Scientist: The target is an SH3b domain-containing protein from Staphylococcaceae: MSEQATFKVGSEQIAVHMIGPFVNMAISGWLQPGESIKYDEVMLQDGHVWVGYDSYNGRRYLPIRTWNRVAPPNHGVGSLWGVIK

The starting design is a 63-residue minibinder: MTKAEQRYVARLDKLMAQLVVKNARLLEMMNRGKASKGEIDKLVAEMRKAYRALRATQDAYNQ

Folding the sequences together gives this model.
Amino acid sequence: MSEQATFKVGSEQIAVHMIGPFVNMAISGWLQPGESIKYDEVMLQDGHVWVGYDSYNGRRYLPIRTWNRVAPPNHGVGSLWGVIK
Amino acid sequence: MTKAEQRYVARLDKLMAQLVVKNARLLEMMNRGKASKGEIDKLVAEMRKAYRALRATQDAYNQ
């Protein structure tokens, strides 16, 4: 789903993944508390809600909260691991 | 389960298996530090292609 917004990391660092929105995909780095990214995609995959964005060295995927694997409209999600503006 | 659903699940499983194997190789190359940038870039490109195919498969089935 296309969505354009800014996500700011909350109290704990979050791993940034390469390739696709899966927790086992190679990590390219971590966003530290207070760091922000502009994203243009939201995905429900691998037990999480992910955001996708372009970085200078390729597409990146960041998990921003848990997802209970129940398809909409009756899906549950965990607390957001930051703030969306 | 319908035949269409069986084909869809089988296709997703195949694509995901490709990603898992290649990801293990990518992690080995990155952790060892011996692979050239060219080798890493090639593997990353292959993995991105496999993920795009996985997404295309999901989108086609769920449209």
């Amino acid at each position: 789903m296309s969505e354009q917004a800014t996500f700011k990391v909350g109290s704990e660092q979050i791993a940034v993944h390469m390739i696709g929105p899966f927790v086992n995909m190679a990590i390219s780095g971590w966003l530290q508390p207070g760091e922000s990214i502009k994203y243009d995609e939201v995905m429900l995959q691998d037990g999480h809600v992910w955001v996708g964005y372009d970085s200078y060295n390729g597409r990146r995927y960041l998990p921003i909260r848990t997802w209970n694997r129940v398809a909409p409209p009756n899906h549950g999600v965990g607390s957001l691991w930051g703030v969306i503006k | 389960m319908t035949k269409a659903e069986q084909r869809y699940v089988a296709r997703l499983d195949k694509l995901m298996a490709q990603l898992v194997v290649k990801n293990a190789r990518l992690l080995e190359m990155m952790n060892r530090g011996k692979a050239s940038k060219g080798e890493i870039d090639k593997l990353v490109a292959e993995m991105r292609k496999a993920y795009r195919a996985l997404r295309a498969t999901q989108d086609a089935y769920n449209q």

Where do they meet?

Colleague: Every structure and outcome here is a computational prediction, not an assay result. The site is a target loop running from Met18 to Ile27, along with strand residues Glu41, Met43, Gln45 and Tyr61. The binder presents Met16, Asn23, Leu26 and Leu27 from its first helix, and Val44, Met47, Tyr51 and Leu54 from its second.

Scientist: Does Y51F weaken or strengthen predicted binding?

Colleague: It weakens it greatly. The binder's Tyr51 lies against target Ile19, Gly20, Pro21, Phe22 and Tyr61, whereas the mutant cannot be placed reliably. Phenylalanine keeps the ring, so the hydroxyl seems to matter, though the packing contacts don't show why.

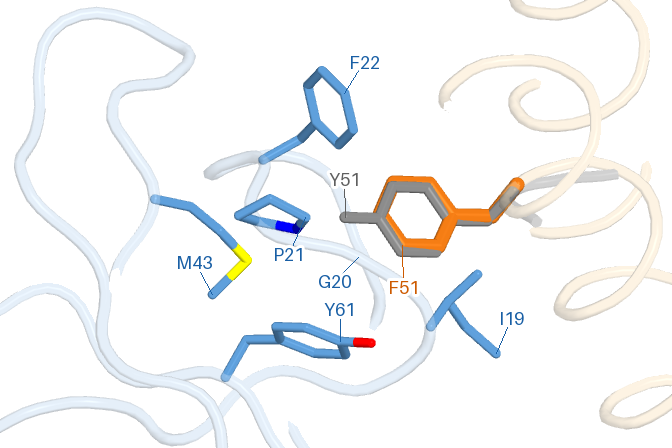
Y51F, with the old side chain gray, the new one orange, and target Ile19, Gly20, Pro21, Phe22, Met43 and Tyr61 blue. Dashes in these pictures mark polar contacts in a single prediction; the text goes by what most predictions agree on, which may be fewer bonds.

Scientist: Tell me whether V20D leaves modelled binding better or worse than the start.

Colleague: Better, so this becomes the current lead. Val20, on the binder's first helix, only grazes target Asn24. Aspartate hydrogen-bonds to it, probably a better match for that polar residue. Binder Leu19 also gains contact with target Met25.

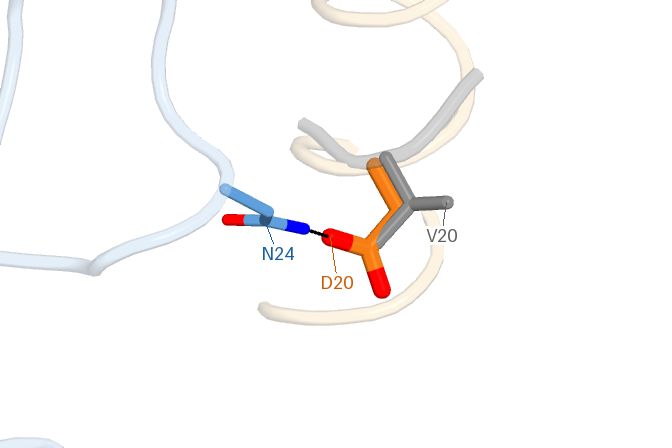
V20D beside target Asn24.

Scientist: Would the N23Y mutant bind better or worse than the current lead?

Colleague: Far worse, by prediction. Binder Asn23 hydrogen-bonds to the backbone of target Asn24 and Ala26 and rests against Met25. With tyrosine, no dependable arrangement emerges. A bulky ring presumably cannot reproduce the small amide's fit against the backbone.

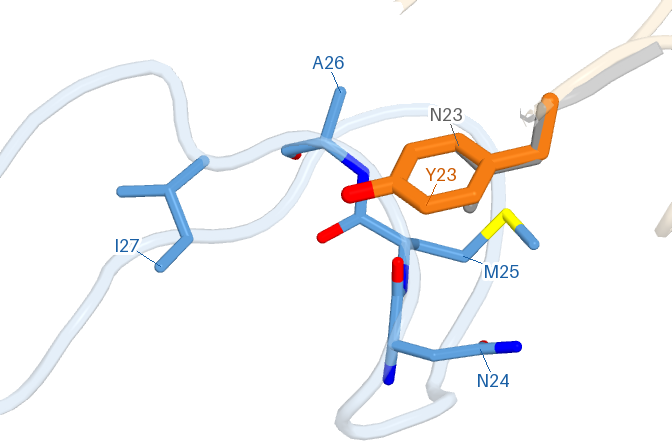
N23Y laid onto the earlier design's pose, with target Asn24, Met25, Ala26 and Ile27.

Scientist: How does D20K change affinity?

Colleague: It is expected to lower it sharply. Binder Asp20 bonds to target Asn24, but the lysine mutant has no convincing placement. Lysine is longer, positive and unable to accept a hydrogen bond, any of which could spoil that pairing.

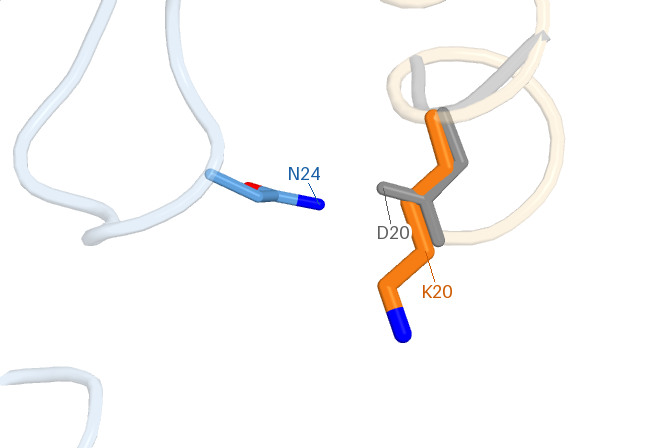
D20K beside target Asn24.

Scientist: Does M47S weaken or strengthen binding?

Colleague: It weakens predicted binding greatly. Serine still touches target Ile19, as methionine does, but binder Leu26 loses target Ala26. Binder Arg48 also moves away from the like-charged target Arg60, which evidently doesn't compensate. A small polar side chain probably covers the hydrophobic Ile19 poorly.

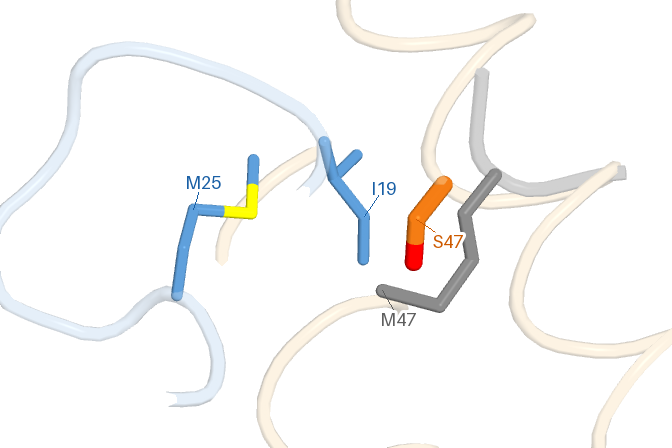
M47S with target Ile19 and Met25.

Scientist: Tell me whether L54Y leaves binding better or worse.

Colleague: Better in the predictions, and it is carried forward with V20D. Binder Leu54 contacts target Phe22. Tyrosine keeps that contact and reaches target Gln45, both touching it and hydrogen-bonding to it. That added reach seems to outweigh the loss of binder Leu19's contact with target Met25.

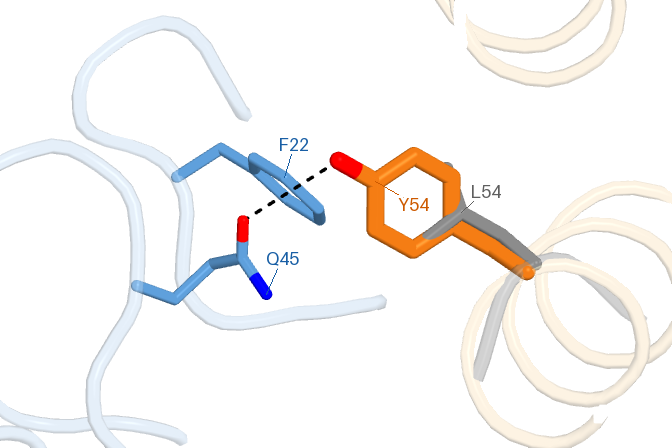
L54Y with target Phe22 and Gln45.

Scientist: Would L27D+Y54S bind better or worse than the current lead?

Colleague: Far worse, as modelled, with no trustworthy pose. Aspartate puts a charge where binder Leu27 meets the nonpolar target Ala26, and serine removes the ring that spans target Phe22 and Gln45. Either or both could be responsible.

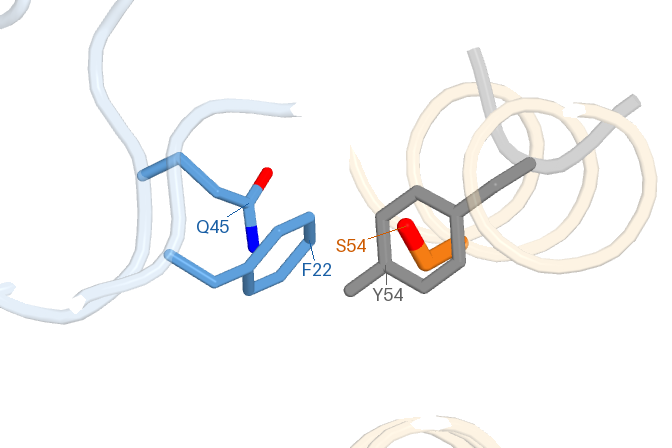
Y54S with target Phe22 and Gln45.

Scientist: How does N23F change affinity?

Colleague: Computed affinity falls steeply, and the binder's position becomes uncertain. Phenylalanine's side chain cannot make binder Asn23's hydrogen bonds to the backbone of target Asn24 and Ala26. As with tyrosine, a larger packing surface appears to be no substitute.

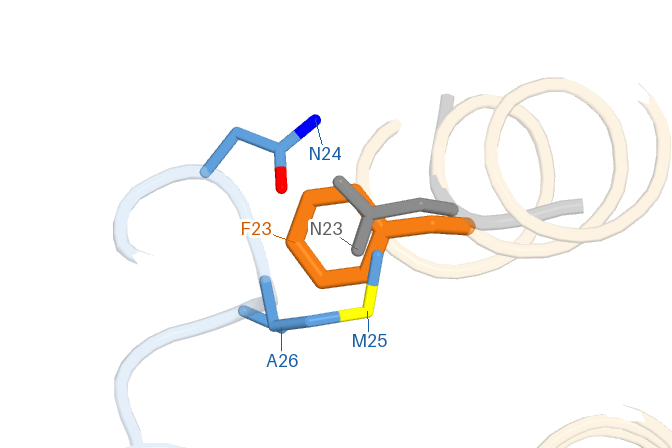
N23F laid onto the earlier design's pose, with target Asn24, Met25 and Ala26.

Scientist: Does V44I+Q58E weaken or strengthen binding?

Colleague: It is predicted to weaken it. Both substitutions sit on the binder's second helix. In the current lead Val44 touches target Ile19, and isoleucine adds Met18. Glutamate keeps Gln58's hydrogen bond to target Gln45, but binder Tyr54 stops packing against Gln45. The effects of added bulk and added charge can't be separated here.

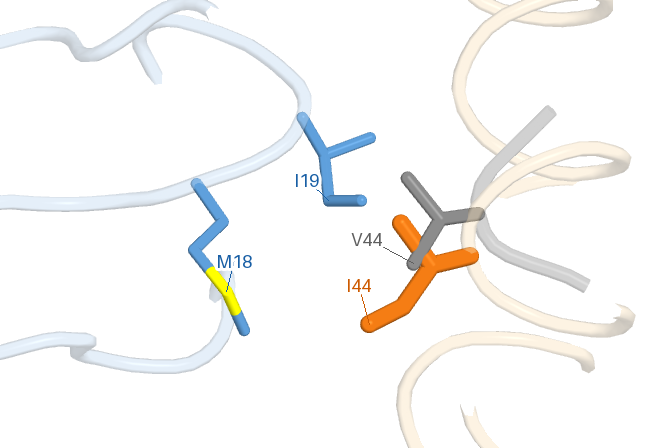
V44I with target Met18 and Ile19.

Scientist: Tell me whether L27V+A50I leaves binding better or worse.

Colleague: Better, as computed, and both join the current lead. Valine keeps Leu27's contact with target Ala26, while position 50, on the binder's second helix, has no consistent target contact before or after. Binder Leu19, Leu26 and Met30 gain contacts with target Met25, Ile19 and Met18 respectively, though Tyr54 keeps only its hydrogen bond to Gln45, losing the packing there. The helices may settle differently, but neither substitution alone can take the credit.

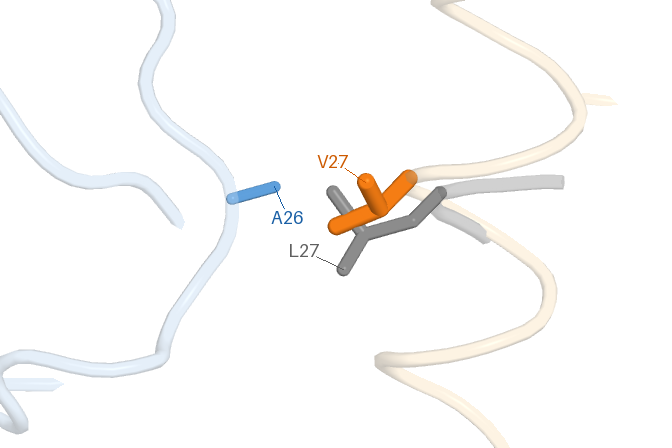
L27V beside target Ala26.

Scientist: Would N23S+Y54L bind better or worse than the current lead?

Colleague: The prediction is far worse, with no reliable docking. Serine may be too short for Asn23's bonds to the target backbone, and leucine cannot hydrogen-bond to target Gln45. Earlier designs dock with Leu54, which casts suspicion on the serine without isolating it.

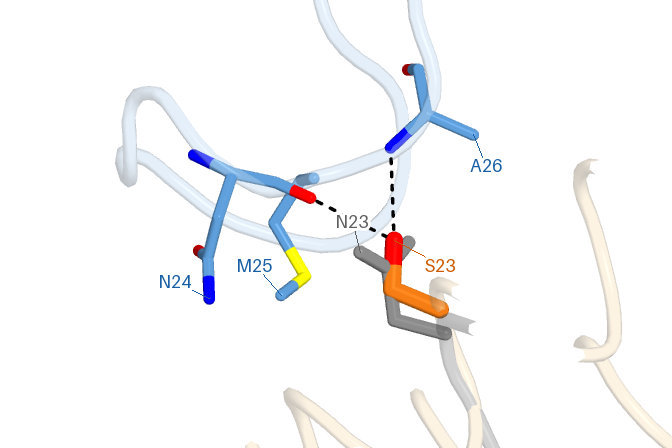
N23S with target Asn24, Met25 and Ala26.

Scientist: How does I40V+R48E change affinity?

Colleague: Predicted affinity is about unchanged, so neither is kept. On the binder's second helix, position 40 makes no lasting target contact with either side chain, and position 48 only brushes target Ile19. That marginal role may explain why even a charge reversal is tolerated.

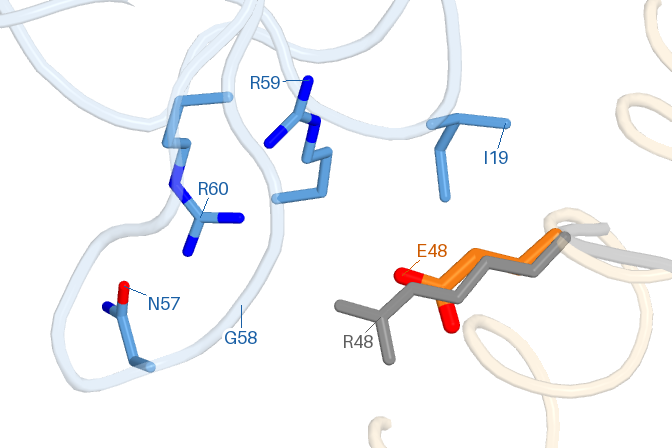
R48E with target Ile19, Asn57, Gly58, Arg59 and Arg60.

Scientist: Does R48K weaken or strengthen binding?

Colleague: Neither; modelled binding is steady, and the current lead stays. Lysine keeps arginine's charge and its glancing contact with target Ile19. Binder Leu19 picks up target Phe22, to no evident benefit.

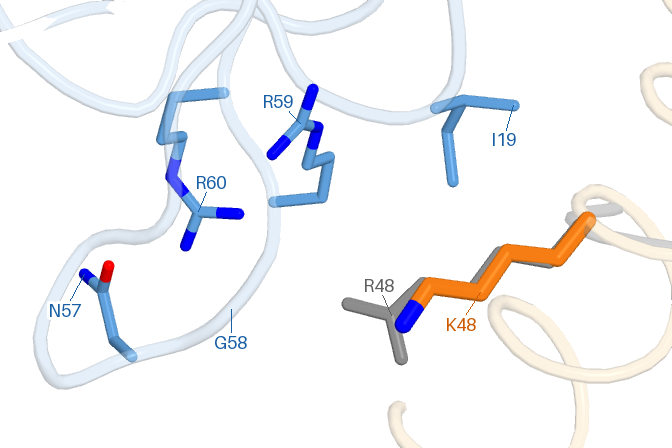
R48K with target Ile19, Asn57, Gly58, Arg59 and Arg60.

Scientist: Tell me whether L26R+V44E leaves binding better or worse.

Colleague: Worse, by prediction. Binder Leu26 sits against target Ile19 and Ala26, whereas arginine merely skims Met18 and Ala26. Position 44 shifts from target Ile19 to Met18. Binder Leu19, Met47 and Arg48 gain packing, but Asp20 loses its bond to target Asn24, and Asn23 and Val27 both lose their hold on target Ala26. Charges on this hydrophobic patch plausibly unsettle the first helix.

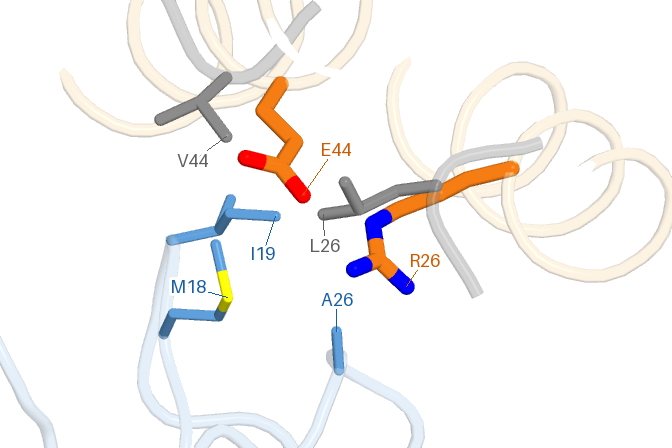
L26R+V44E with target Met18, Ile19 and Ala26.

Scientist: Would the D20N mutant bind better or worse than the current lead?

Colleague: Neither; it is predicted to bind about the same, so aspartate stays. Asparagine preserves the hydrogen bond to target Asn24, suggesting that a short polar side chain matters more here than a negative charge.

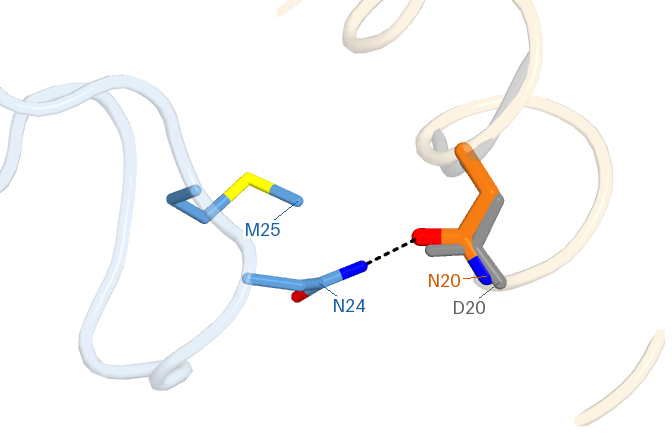
D20N with target Asn24 and Met25.

Scientist: How does L26A+Y51L change affinity?

Colleague: It is expected to lower it greatly. Alanine gives up Leu26's contacts with target Ile19 and Ala26. Leucine at 51 retains target Ile19 and Phe22 but misses Gly20, Pro21 and Tyr61, and binder Tyr54 loses its bond to target Gln45. Both substitutions shrink the packing surface, so both may contribute.

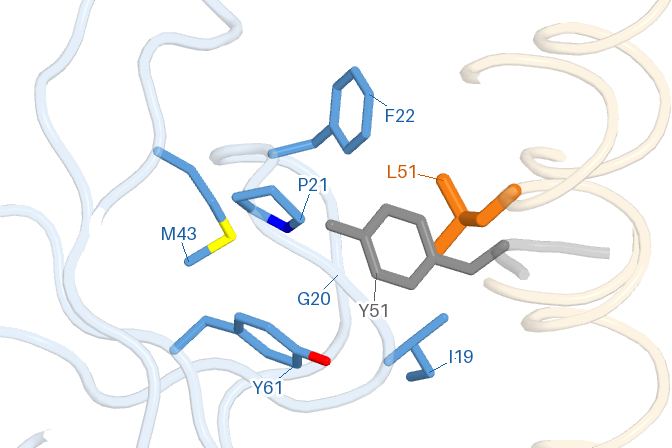
Y51L with target Ile19, Gly20, Pro21, Phe22, Met43 and Tyr61.

Scientist: Does V27M weaken or strengthen binding?

Colleague: Neither; computed binding holds level, and valine stays. Both side chains lean on target Ala26, whose methyl group seems to accept nonpolar partners of different lengths.

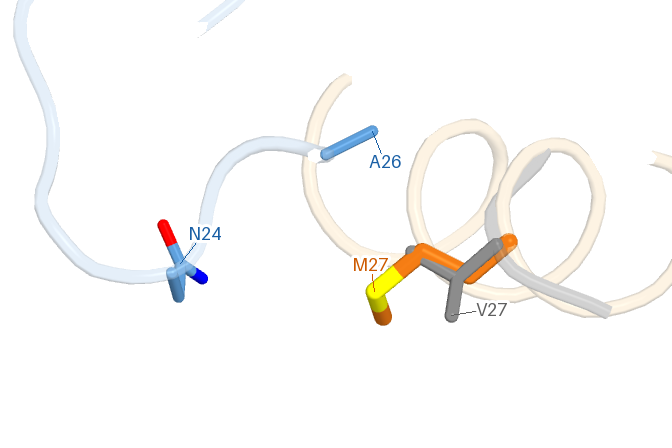
V27M with target Asn24 and Ala26.

Scientist: Tell me whether N23L leaves binding better or worse.

Colleague: Far worse in the predictions, with no well-defined complex. Leucine is close to asparagine in size but lacks the amide that bonds to the backbone of target Asn24 and Ala26. That points to those hydrogen bonds, beyond size alone.

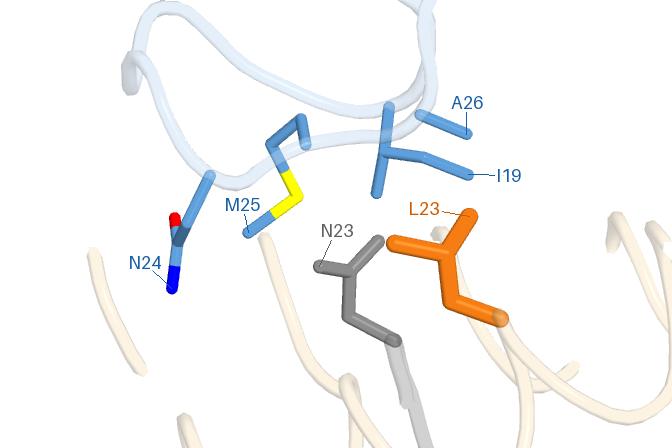
N23L with target Ile19, Asn24, Met25 and Ala26.

Scientist: Which design comes out best overall?

Colleague: The one carrying V20D+L27V+A50I+L54Y, which has a confidently modelled interface and is predicted to bind far better than the start: MTKAEQRYVARLDKLMAQLDVKNARLVEMMNRGKASKGEIDKLVAEMRKIYRAYRATQDAYNQ

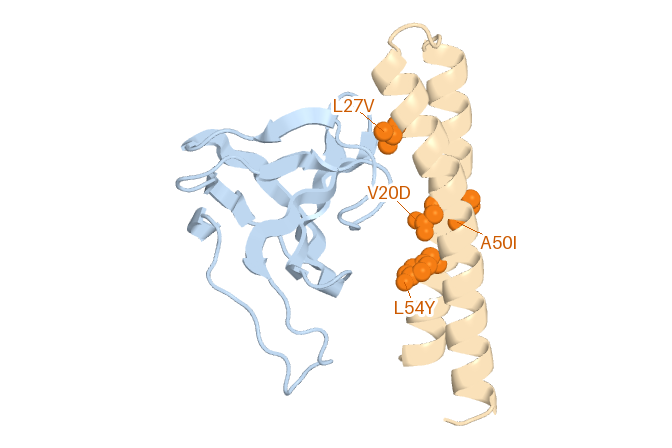
The whole final complex, with the target pale blue, the binder pale orange, and side chains that differ from the start as orange spheres.

Scientist: So what does this target want from a binder?

Colleague: The predictions favor two anchors on the binder: asparagine at 23, bonding to the target loop's backbone, and tyrosine at 51, covering target Ile19 through Phe22 and Tyr61. They also favor a short hydrogen-bonding residue at 20, aspartate or asparagine, for target Asn24, and tyrosine at 54 to span target Phe22 and Gln45.

Around these, they favor nonpolar side chains facing target Ile19 and Ala26: leucine at 26, valine or methionine at 27, valine at 44 and methionine at 47. Binder Met16, Leu19 and Met30 add packing, Arg55 forms a salt bridge with target Glu41, and Gln58 bonds to target Gln45, though no mutant isolates their worth. Binder positions 40 and 48 look tolerant.

The predictions argue against replacing either anchor, even with a close relative, and against lysine at 20 or serine at 47. Charges at 26, 27 and 44 also look unfavorable, though that evidence comes only from paired substitutions.